The binder covered a largely helical surface of an HTH MarR-type domain-containing protein, where tyrosines, a proline and an isoleucine lay among charged glutamates and lysines. The binder itself was a 93-residue helical minibinder.

Target sequence: MAISKDRSIGFASVRTSKKMSRTINFYLKSYNITSEQWSVLRTLSEHDHISQKELSIRADKDQATLTKILDLLEKSEVIKRKVNPSDRRSFLIMITEKGKKLVEEVAPYLEEIFSKIINGIDEESLHIYLKVLQQIEDNADSLLEDVNN

Starting binder sequence: DEELERFLKRFAPRLREFRSALRRYGEAARRGDRAAIREIKRAQRAAREAFSPLIDSESFRDRFIALREEDPSASALLREYSRALAAARRILQ

Computed backbone of the complex, before any changes:
């Protein structure tokens, strides 16, 4: 019998996300970065030379949060910012060679951690899970578009 | 550092074997050859097992990561493993 979707699906999703973040943060301590900082750096490793606005969308971070993360990453010399030549009030964000090396060093480490997190779950179930997550995100995006319009 | 030397003695050969399996069997595995896929997965599993001290021991992990800026070979091993894992994903997808 189904119980409240908010209490079942909503709560479980948030709880799972928080547990994964806590686990990742524990293992990332050795690199002196957080899971949120990693998300931004990994996004830049895949999409270099993008605006802060585009990075905000891809990393799903508001501008204030993203600015704080970028300040920290720049202090660590893993990214740099330069004024956008097309819009001097905005920045283009770039990953440095130090940042690329860090991504390559951290990635296999996190891959092995995630292998442990998904232990005992077959590939078909993980595939279905990814599809379900995408549909939920699309539905949520549609609702937010209606509100903002 | 004796723990570092033990890790390198175990992990480096396993990583080398994994990379070799990717070179040797990659094309056949991409075409779906089951024996080639099995060889790559076997080598990857062995490398994963040898990598486990960086997951299982916080103190070793902290020391290894702290030394990577001063020891280029340690950083290179991590990057080589990262590239091997990425290659395996492309081949086995």
């Amino acid at each position: 019998m189904a119980i409240s979707k908010d209490r079942s699906i909503g709560f479980a999703s948030v709880r799972t996300s928080k547990k994964m973040s806590r686990t990742i943060n524990f293992y990332l301590k050795s690199y002196n970065i957080t899971s949120e900082q990693w998300s931004v750096l990994r996004t830049l490793s895949e999409h270099d030379h993008i605006s802060q606005k585009e990075l905000s969308i891809r990393a799903d971070k508001d501008q204030a949060t993203l600015t704080k993360i970028l300040d920290l990453l720049e202090k660590s010399e893993v990214i740099k910012r330069k004024v956008n030549p097309s819009d001097r009030r905005s920045f283009l964000i770039m990953i440095t060679e130090k940042g690329k090396k860090l991504v390559e060093e951290v990635a296999p480490y996190l891959e092995e951690i995630f292998s442990k997190i998904i232990n005992g779950i077959d590939e078909e179930s993980l595939h279905i899970y990814l599809k379900v997550l995408q549909q939920i995100e699309d539905n949520a995006d549609s609702l937010l578009e209606d509100v903002n319009n | 550092d004796e723990e570092l030397e033990r890790f390198l003695k175990r992990f480096a050969p396993r990583l080398r074997e994994f990379r070799s399996a990717l070179r040797r069997y990659g094309e056949a595995a991409r075409r779906g050859d089951r024996a080639a896929i099995r060889e790559i997965k076997r080598a990857q599993r062995a490398a994963r097992e040898a990598f486990s001290p960086l997951i299982d021991s916080e103190s070793f992990r902290d020391r290894f990561i702290a030394l990577r800026e001063e020891d280029p070979s340690a950083s290179a091993l991590l990057r080589e493993y990262s590239r091997a894992l990425a290659a395996a994903r492309r081949i086995l997808q």

At the start, binder helix 2 lay against target Tyr109, Glu112, Ile113 and Lys116, helix 3 crossed the target from Phe26 to Tyr31, and helix 4 followed it from Lys101 to Glu112. Nothing was measured at the bench, and all the structures and outcomes here were computed. Each mutant was made from the best design so far, the working design, and compared with it.

## Mutant 1: Phe51Tyr

Under Phe51Tyr, the predicted interface became weaker. In binder helix 2, Phe51 had rested against target Tyr109 and Glu112. Tyrosine added only a hydroxyl, yet the binder could no longer be placed reliably, leaving no new contacts to explain the loss. The starting design stayed.

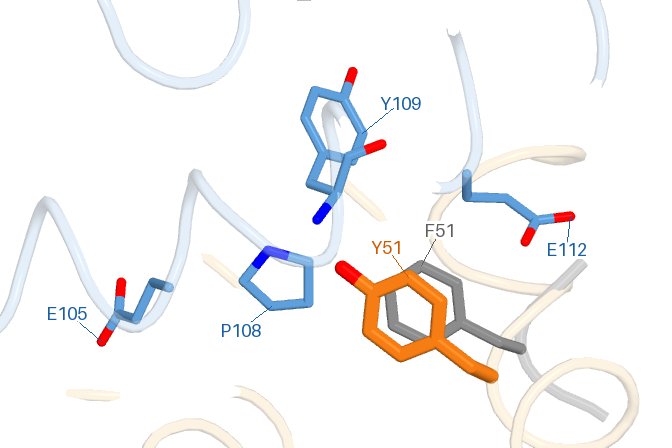
Phe51Tyr, with the old side chain in gray, the new one in orange, and target Glu105, Pro108, Tyr109 and Glu112 in blue. Only one of the repeated predictions is pictured each time, with dashes for its possible hydrogen bonds; a bond that most other predictions lack is treated as absent in the text.

## Mutant 2: Phe51Tyr, Ser57Asp, Ile65Phe

Combining Phe51Tyr with Ser57Asp and Ile65Phe tightened the binder's modelled hold. Tyr51 kept the old ring's packing and hydrogen-bonded to the backbone of target Tyr109. In helix 3, Phe65 retained the isoleucine's contacts with target Ser30 and Tyr31 and also reached Tyr109. Binder position 57, in a loop, had no lasting target contact before or after.

The gain came despite losses elsewhere, including hydrogen bonds from binder Asp62 to target Ser30 and from binder Tyr81 to target Glu112. Since Tyr51 had failed alone, I suspected that Phe65 supported it by bracing their shared target tyrosine, though Asp57 could have contributed. This became the working design.

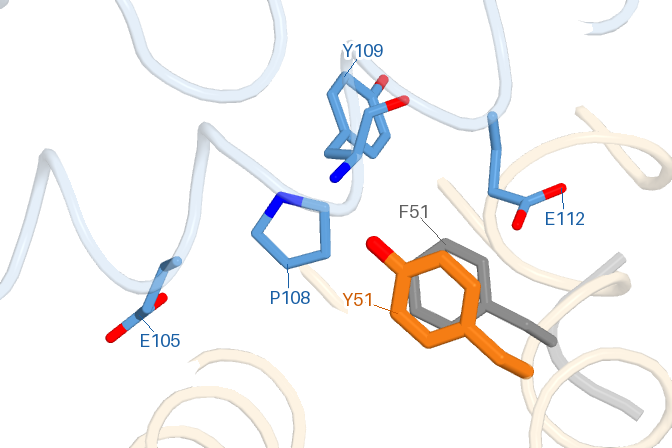
Phe51Tyr beside target Glu105, Pro108, Tyr109 and Glu112.

## Mutant 3: Asp56Asn, Glu69Arg, Arg83Ser

With Asp56Asn, Glu69Arg and Arg83Ser, the computed interaction suffered. The salt bridge from binder Asp56 to target Lys116 became a hydrogen bond, and the one from binder Arg83 to target Glu104 vanished. Neither side chain at 69 engaged the target steadily. Giving up charge pairing was the likely cost, and the mutations were dropped.

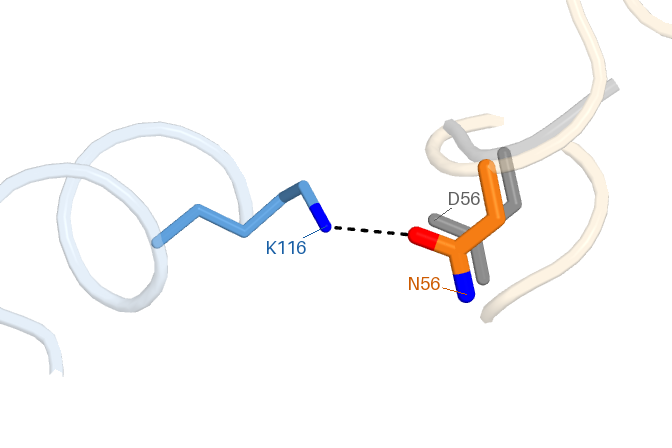
Asp56Asn beside target Lys116.

## Mutant 4: Leu78Phe, Ser82Lys

I counted Leu78Phe with Ser82Lys a heavy loser for predicted binding. In helix 4, Leu78 had only grazed target Tyr31 and Glu105, while Ser82 had nestled against target Glu104 and Pro108, hydrogen-bonding to the Glu104 backbone. The mutant had no dependable binding position and was discarded. Larger side chains may have crowded the closely approaching helices.

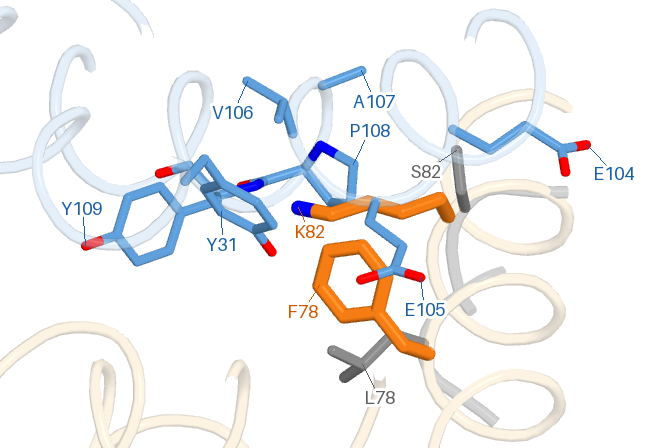
Ser82Lys and Leu78Phe overlaid on the earlier design's pose, near target Tyr31 and Glu104 through Tyr109.

## Mutant 5: Arg48Ile, Ile55Phe, Glu58Asp

Arg48Ile, Ile55Phe and Glu58Asp amounted to a large downgrade in expected binding and were not kept. Binder Arg48 had formed a salt bridge with target Glu112, Ile55 had fitted among target Tyr109, Glu112, Ile113 and Lys116, and Glu58 had brushed target Phe26. No convincing complex emerged. Either the lost charge or a bulky ring at 55 could have been responsible.

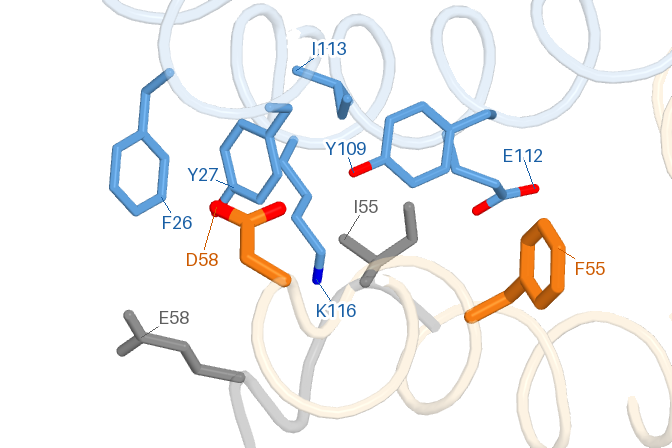
Ile55Phe and Glu58Asp overlaid on the earlier design's pose, near target Phe26, Tyr27, Tyr109, Glu112, Ile113 and Lys116.

## Mutant 6: Phe60Leu, Ala87Leu

Under Phe60Leu and Ala87Leu, the predicted interface grew stronger. Neither position, in helices 3 and 4 respectively, touched the target consistently before or after, so the contacts offered no explanation. Better packing within the binder was one possibility. Both leucines joined the working design.

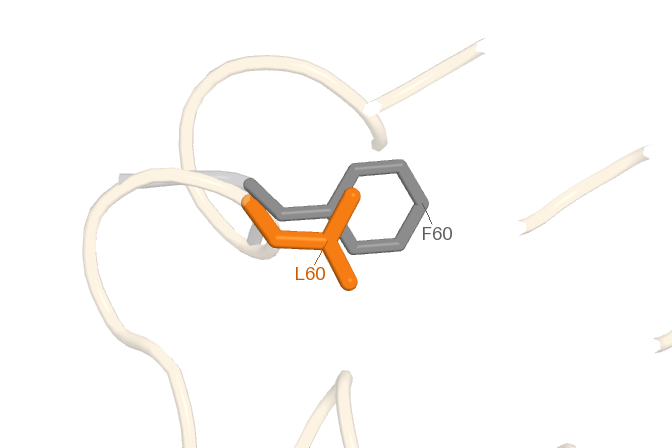
Phe60Leu, with no target residue close enough to draw.

## Mutant 7: Phe65Val

Phe65Val left the modelled hold far looser. Valine still touched target Tyr31 but lost Ser30 and Tyr109. Binder Arg61 gained hydrogen bonds to both of those target residues, and binder Asp62 to Ser30, without making up the difference. This single mutation suggested that the ring's broad coverage was worth more than those polar contacts. Phe65 stayed.

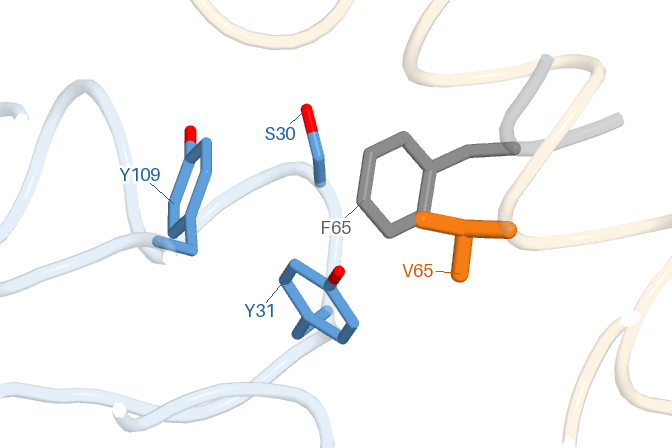
Phe65Val beside target Ser30, Tyr31 and Tyr109.

## Mutant 8: Glu58Arg, Arg68Ser

With Glu58Arg and Arg68Ser, the computed interaction suffered badly. In helix 3, Glu58 had only skimmed target Phe26, whereas Arg68 had lain against target Tyr31 and paired with Glu105. Serine offered neither that reach nor that charge, making it my main suspect, but the mutant's placement was too uncertain to tell. Neither mutation was kept.

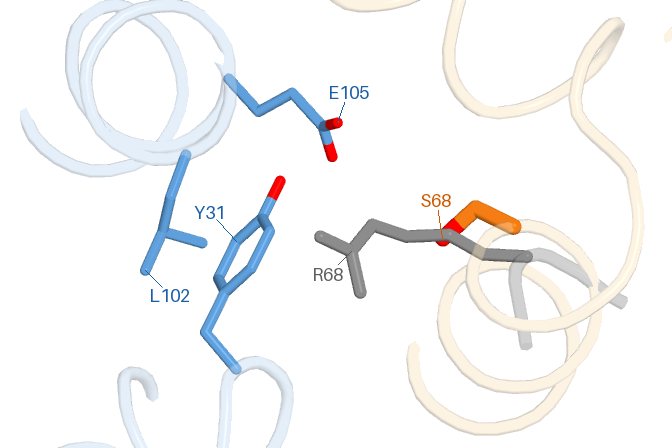
Arg68Ser overlaid on the earlier design's pose, near target Tyr31, Leu102 and Glu105.

## Mutant 9: Tyr51Leu, Phe65Val, Ser82Leu

I called Tyr51Leu, Phe65Val and Ser82Leu a losing set for predicted binding, by a wide margin. They removed both binder rings that met target Tyr109, along with the hydroxyls that bonded to the target backbone at Tyr109 and Glu104. The mutant found no trustworthy fit and was dropped. Val65 had been very costly alone, so the leucines could not be judged separately.

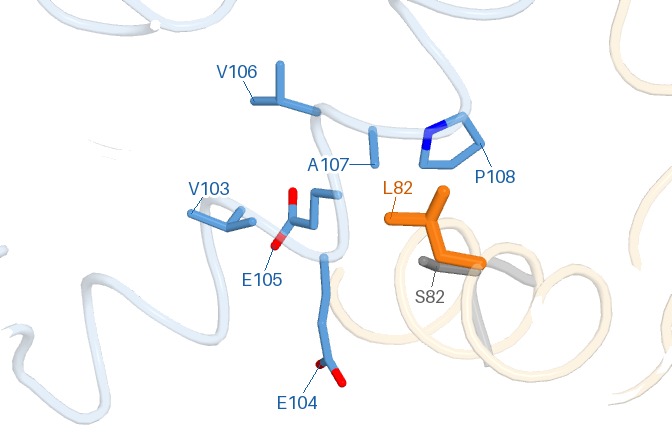
Ser82Leu overlaid on the earlier design's pose, near target Val103 through Pro108.

## Mutant 10: Glu58Asp, Arg61Gly, Ser82Lys

Glu58Asp, Arg61Gly and Ser82Lys were a steep downgrade to modelled binding and were set aside. Binder Arg61 had leaned on target Tyr27 and Tyr109; glycine removed that side chain and may also have loosened helix 3. Lysine again replaced the small serine beside target Glu104 and Pro108. Without a reliable complex, I could not divide the blame.

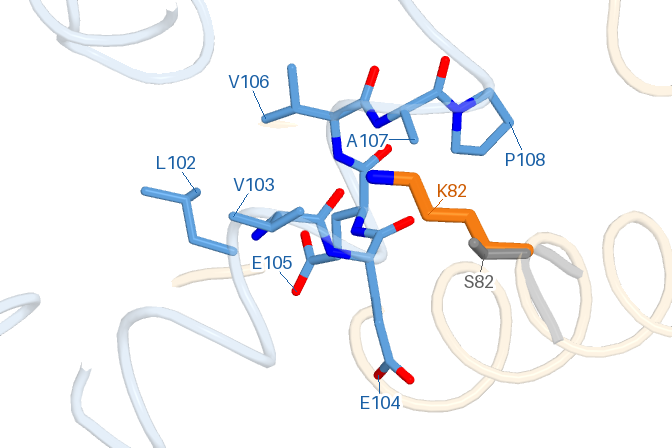
Ser82Lys overlaid on the earlier design's pose, near target Leu102 through Pro108.

## Mutant 11: Gln44Leu, Ala46Leu, Tyr51Phe

Under Gln44Leu, Ala46Leu and Tyr51Phe, the predicted interface became much weaker. In helix 2, positions 44 and 46 had made no regular target contact, while Tyr51 had supplied the hydroxyl bonding to the backbone of target Tyr109. Losing that bond may have mattered, or the leucines may have disturbed the binder itself. The binding arrangement was uncertain, and the working design stood.

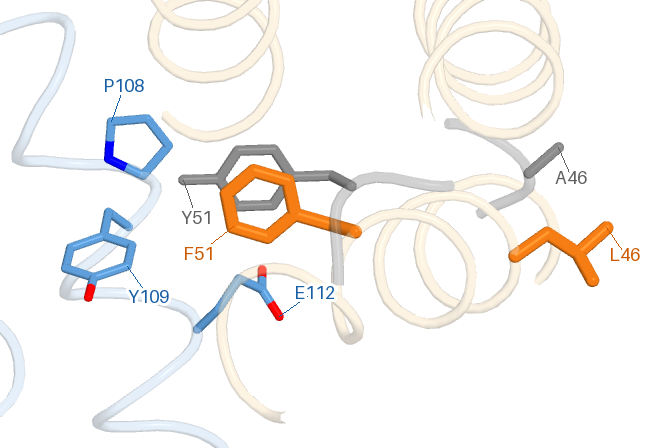
Tyr51Phe and Ala46Leu, shown with target Pro108, Tyr109 and Glu112.

## Mutant 12: Pro13Ala

Pro13Ala made the computed hold tighter. Position 13 lay in binder helix 1 and had no stable target contact with either side chain. Proline lacks the backbone NH needed for helical hydrogen bonding, whereas alanine suits helices well, so I inferred an indirect benefit through the binder's fold. Ala13 was carried forward.

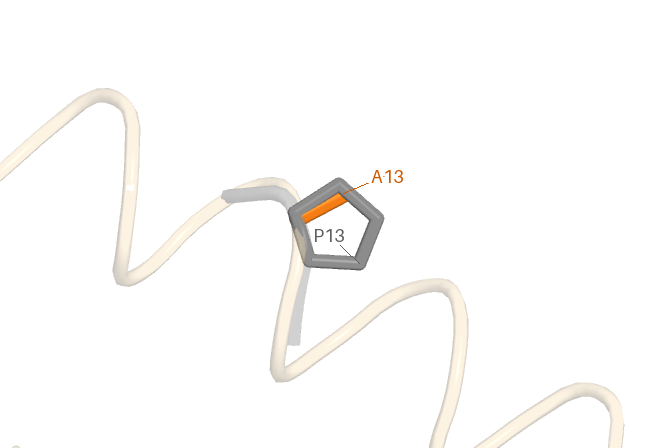
Pro13Ala, with no target residue near enough to show.

## Mutant 13: Glu2Pro, Leu60Phe

With Glu2Pro and Leu60Phe, the predicted interaction suffered greatly. Neither binder position engaged the target steadily in either form, yet binder Tyr51 lost a contact it had by then made with target Pro108. A proline early in helix 1, or the ring's return to helix 3, might have shifted the fold, but the contacts did not settle it. Both were rejected.

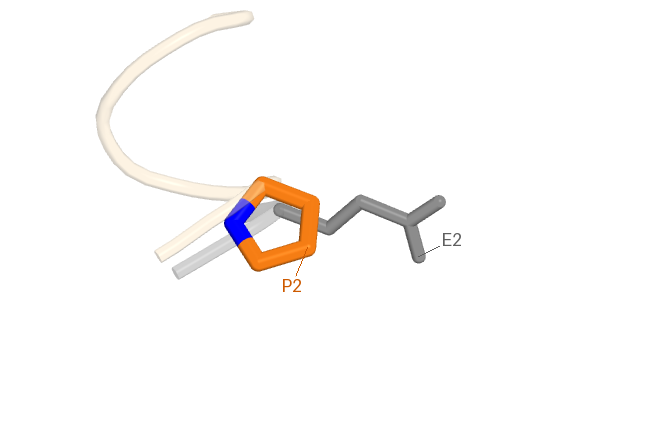
Glu2Pro, with no target residue close enough to appear.

## Mutant 14: Arg79Glu

I rated Arg79Glu a major loser for expected binding. In helix 4, Arg79 had stretched along target Lys101, Glu104 and Glu105, forming a salt bridge with Glu105 despite the nearby positive lysine. Glutamate kept only the Lys101 packing and brought negative charge close to both target glutamates, so repulsion was a likely cause. Binder Tyr51 also lost target Pro108. Arg79 stayed.

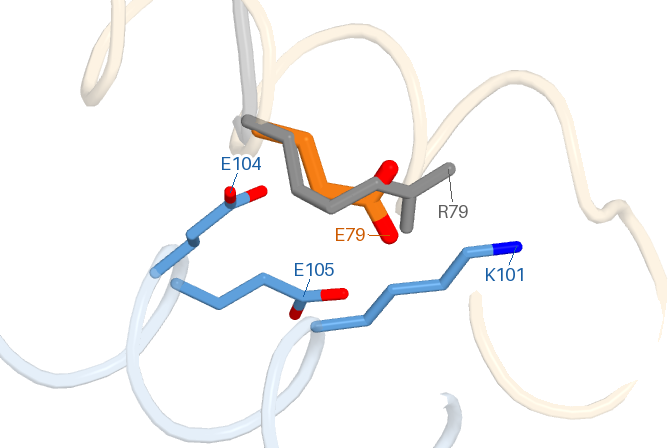
Arg79Glu beside target Lys101, Glu104 and Glu105.

## Mutant 15: Asp56Trp, Phe65Thr, Arg68Asn

Asp56Trp, Phe65Thr and Arg68Asn were a severe downgrade to computed binding and were discarded. They removed the charges that had paired with target Lys116 and Glu105, and the ring that had spanned target Ser30, Tyr31 and Tyr109. No well-defined complex remained, and any of these losses could have contributed.

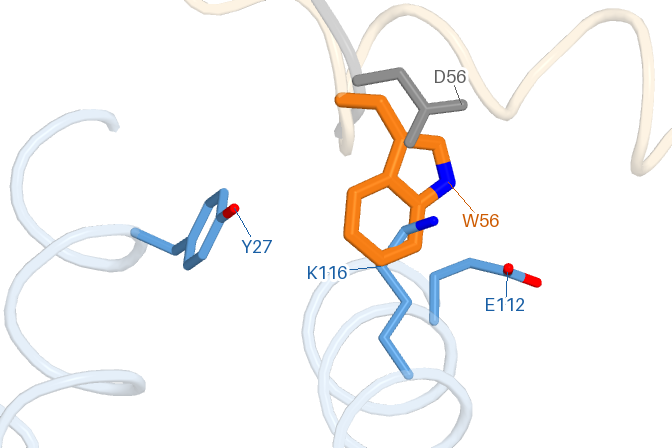
Asp56Trp overlaid on the earlier design's pose, near target Tyr27, Glu112 and Lys116.

## Mutant 16: Arg61Met

Under Arg61Met, the modelled interface became far weaker. Methionine kept contact with target Tyr27 but lost Tyr109. New packing of binder Ile55 on target Tyr27, and of binder Arg83 on target Glu104, did not compensate. Arginine's longer reach and flat, charged tip probably suited the tyrosine rings better, and Arg61 was retained.

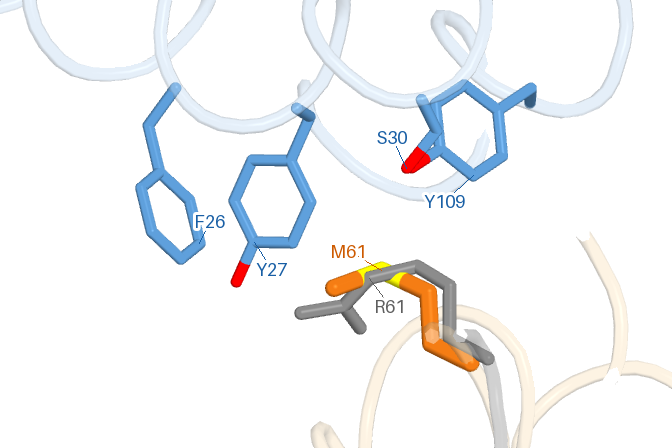
Arg61Met beside target Phe26, Tyr27, Ser30 and Tyr109.

## What the target wanted

The best design was mutant 12, predicted to bind far better than the start. It carried Pro13Ala, Phe51Tyr, Ser57Asp, Phe60Leu, Ile65Phe and Ala87Leu.

Final binder sequence: DEELERFLKRFAARLREFRSALRRYGEAARRGDRAAIREIKRAQRAAREAYSPLIDDESLRDRFFALREEDPSASALLREYSRALALARRILQ

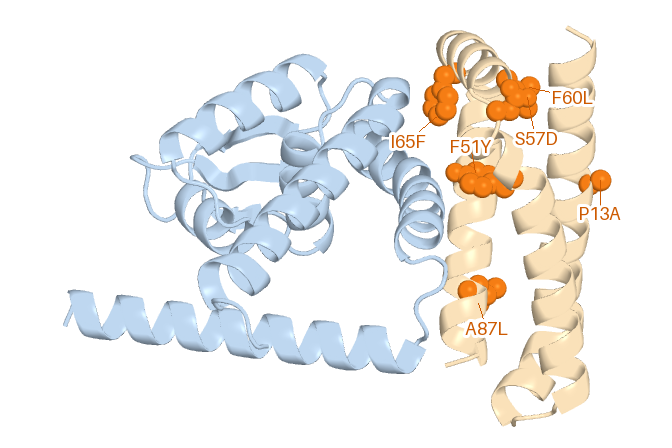
The final complex, with the target in pale blue, the binder in pale orange and the side chains that differ from the start as orange spheres.

The predictions favored surrounding target Tyr109 with an aromatic ring at binder position 65, arginine at 61 and, in that company, tyrosine at 51 bonding to the target backbone. Around this centre they favored complementary charges: binder Arg68, Arg79 and Arg83 facing target Glu104 and Glu105, binder Arg48 facing target Glu112, and binder Asp56 facing target Lys116. Single mutations supported Phe65, Arg61 and Arg79. The case for the other charges, an aliphatic side chain at 55 and a small hydrogen-bonding one at 82 rested on combined mutations.

Away from the interface, the predictions preferred alanine to proline at binder position 13, and favored leucines at 60 and 87 as a pair. They argued against shrinking residue 65, replacing Arg61 with methionine, putting negative charge at 79 and, less certainly, adding bulk at 82.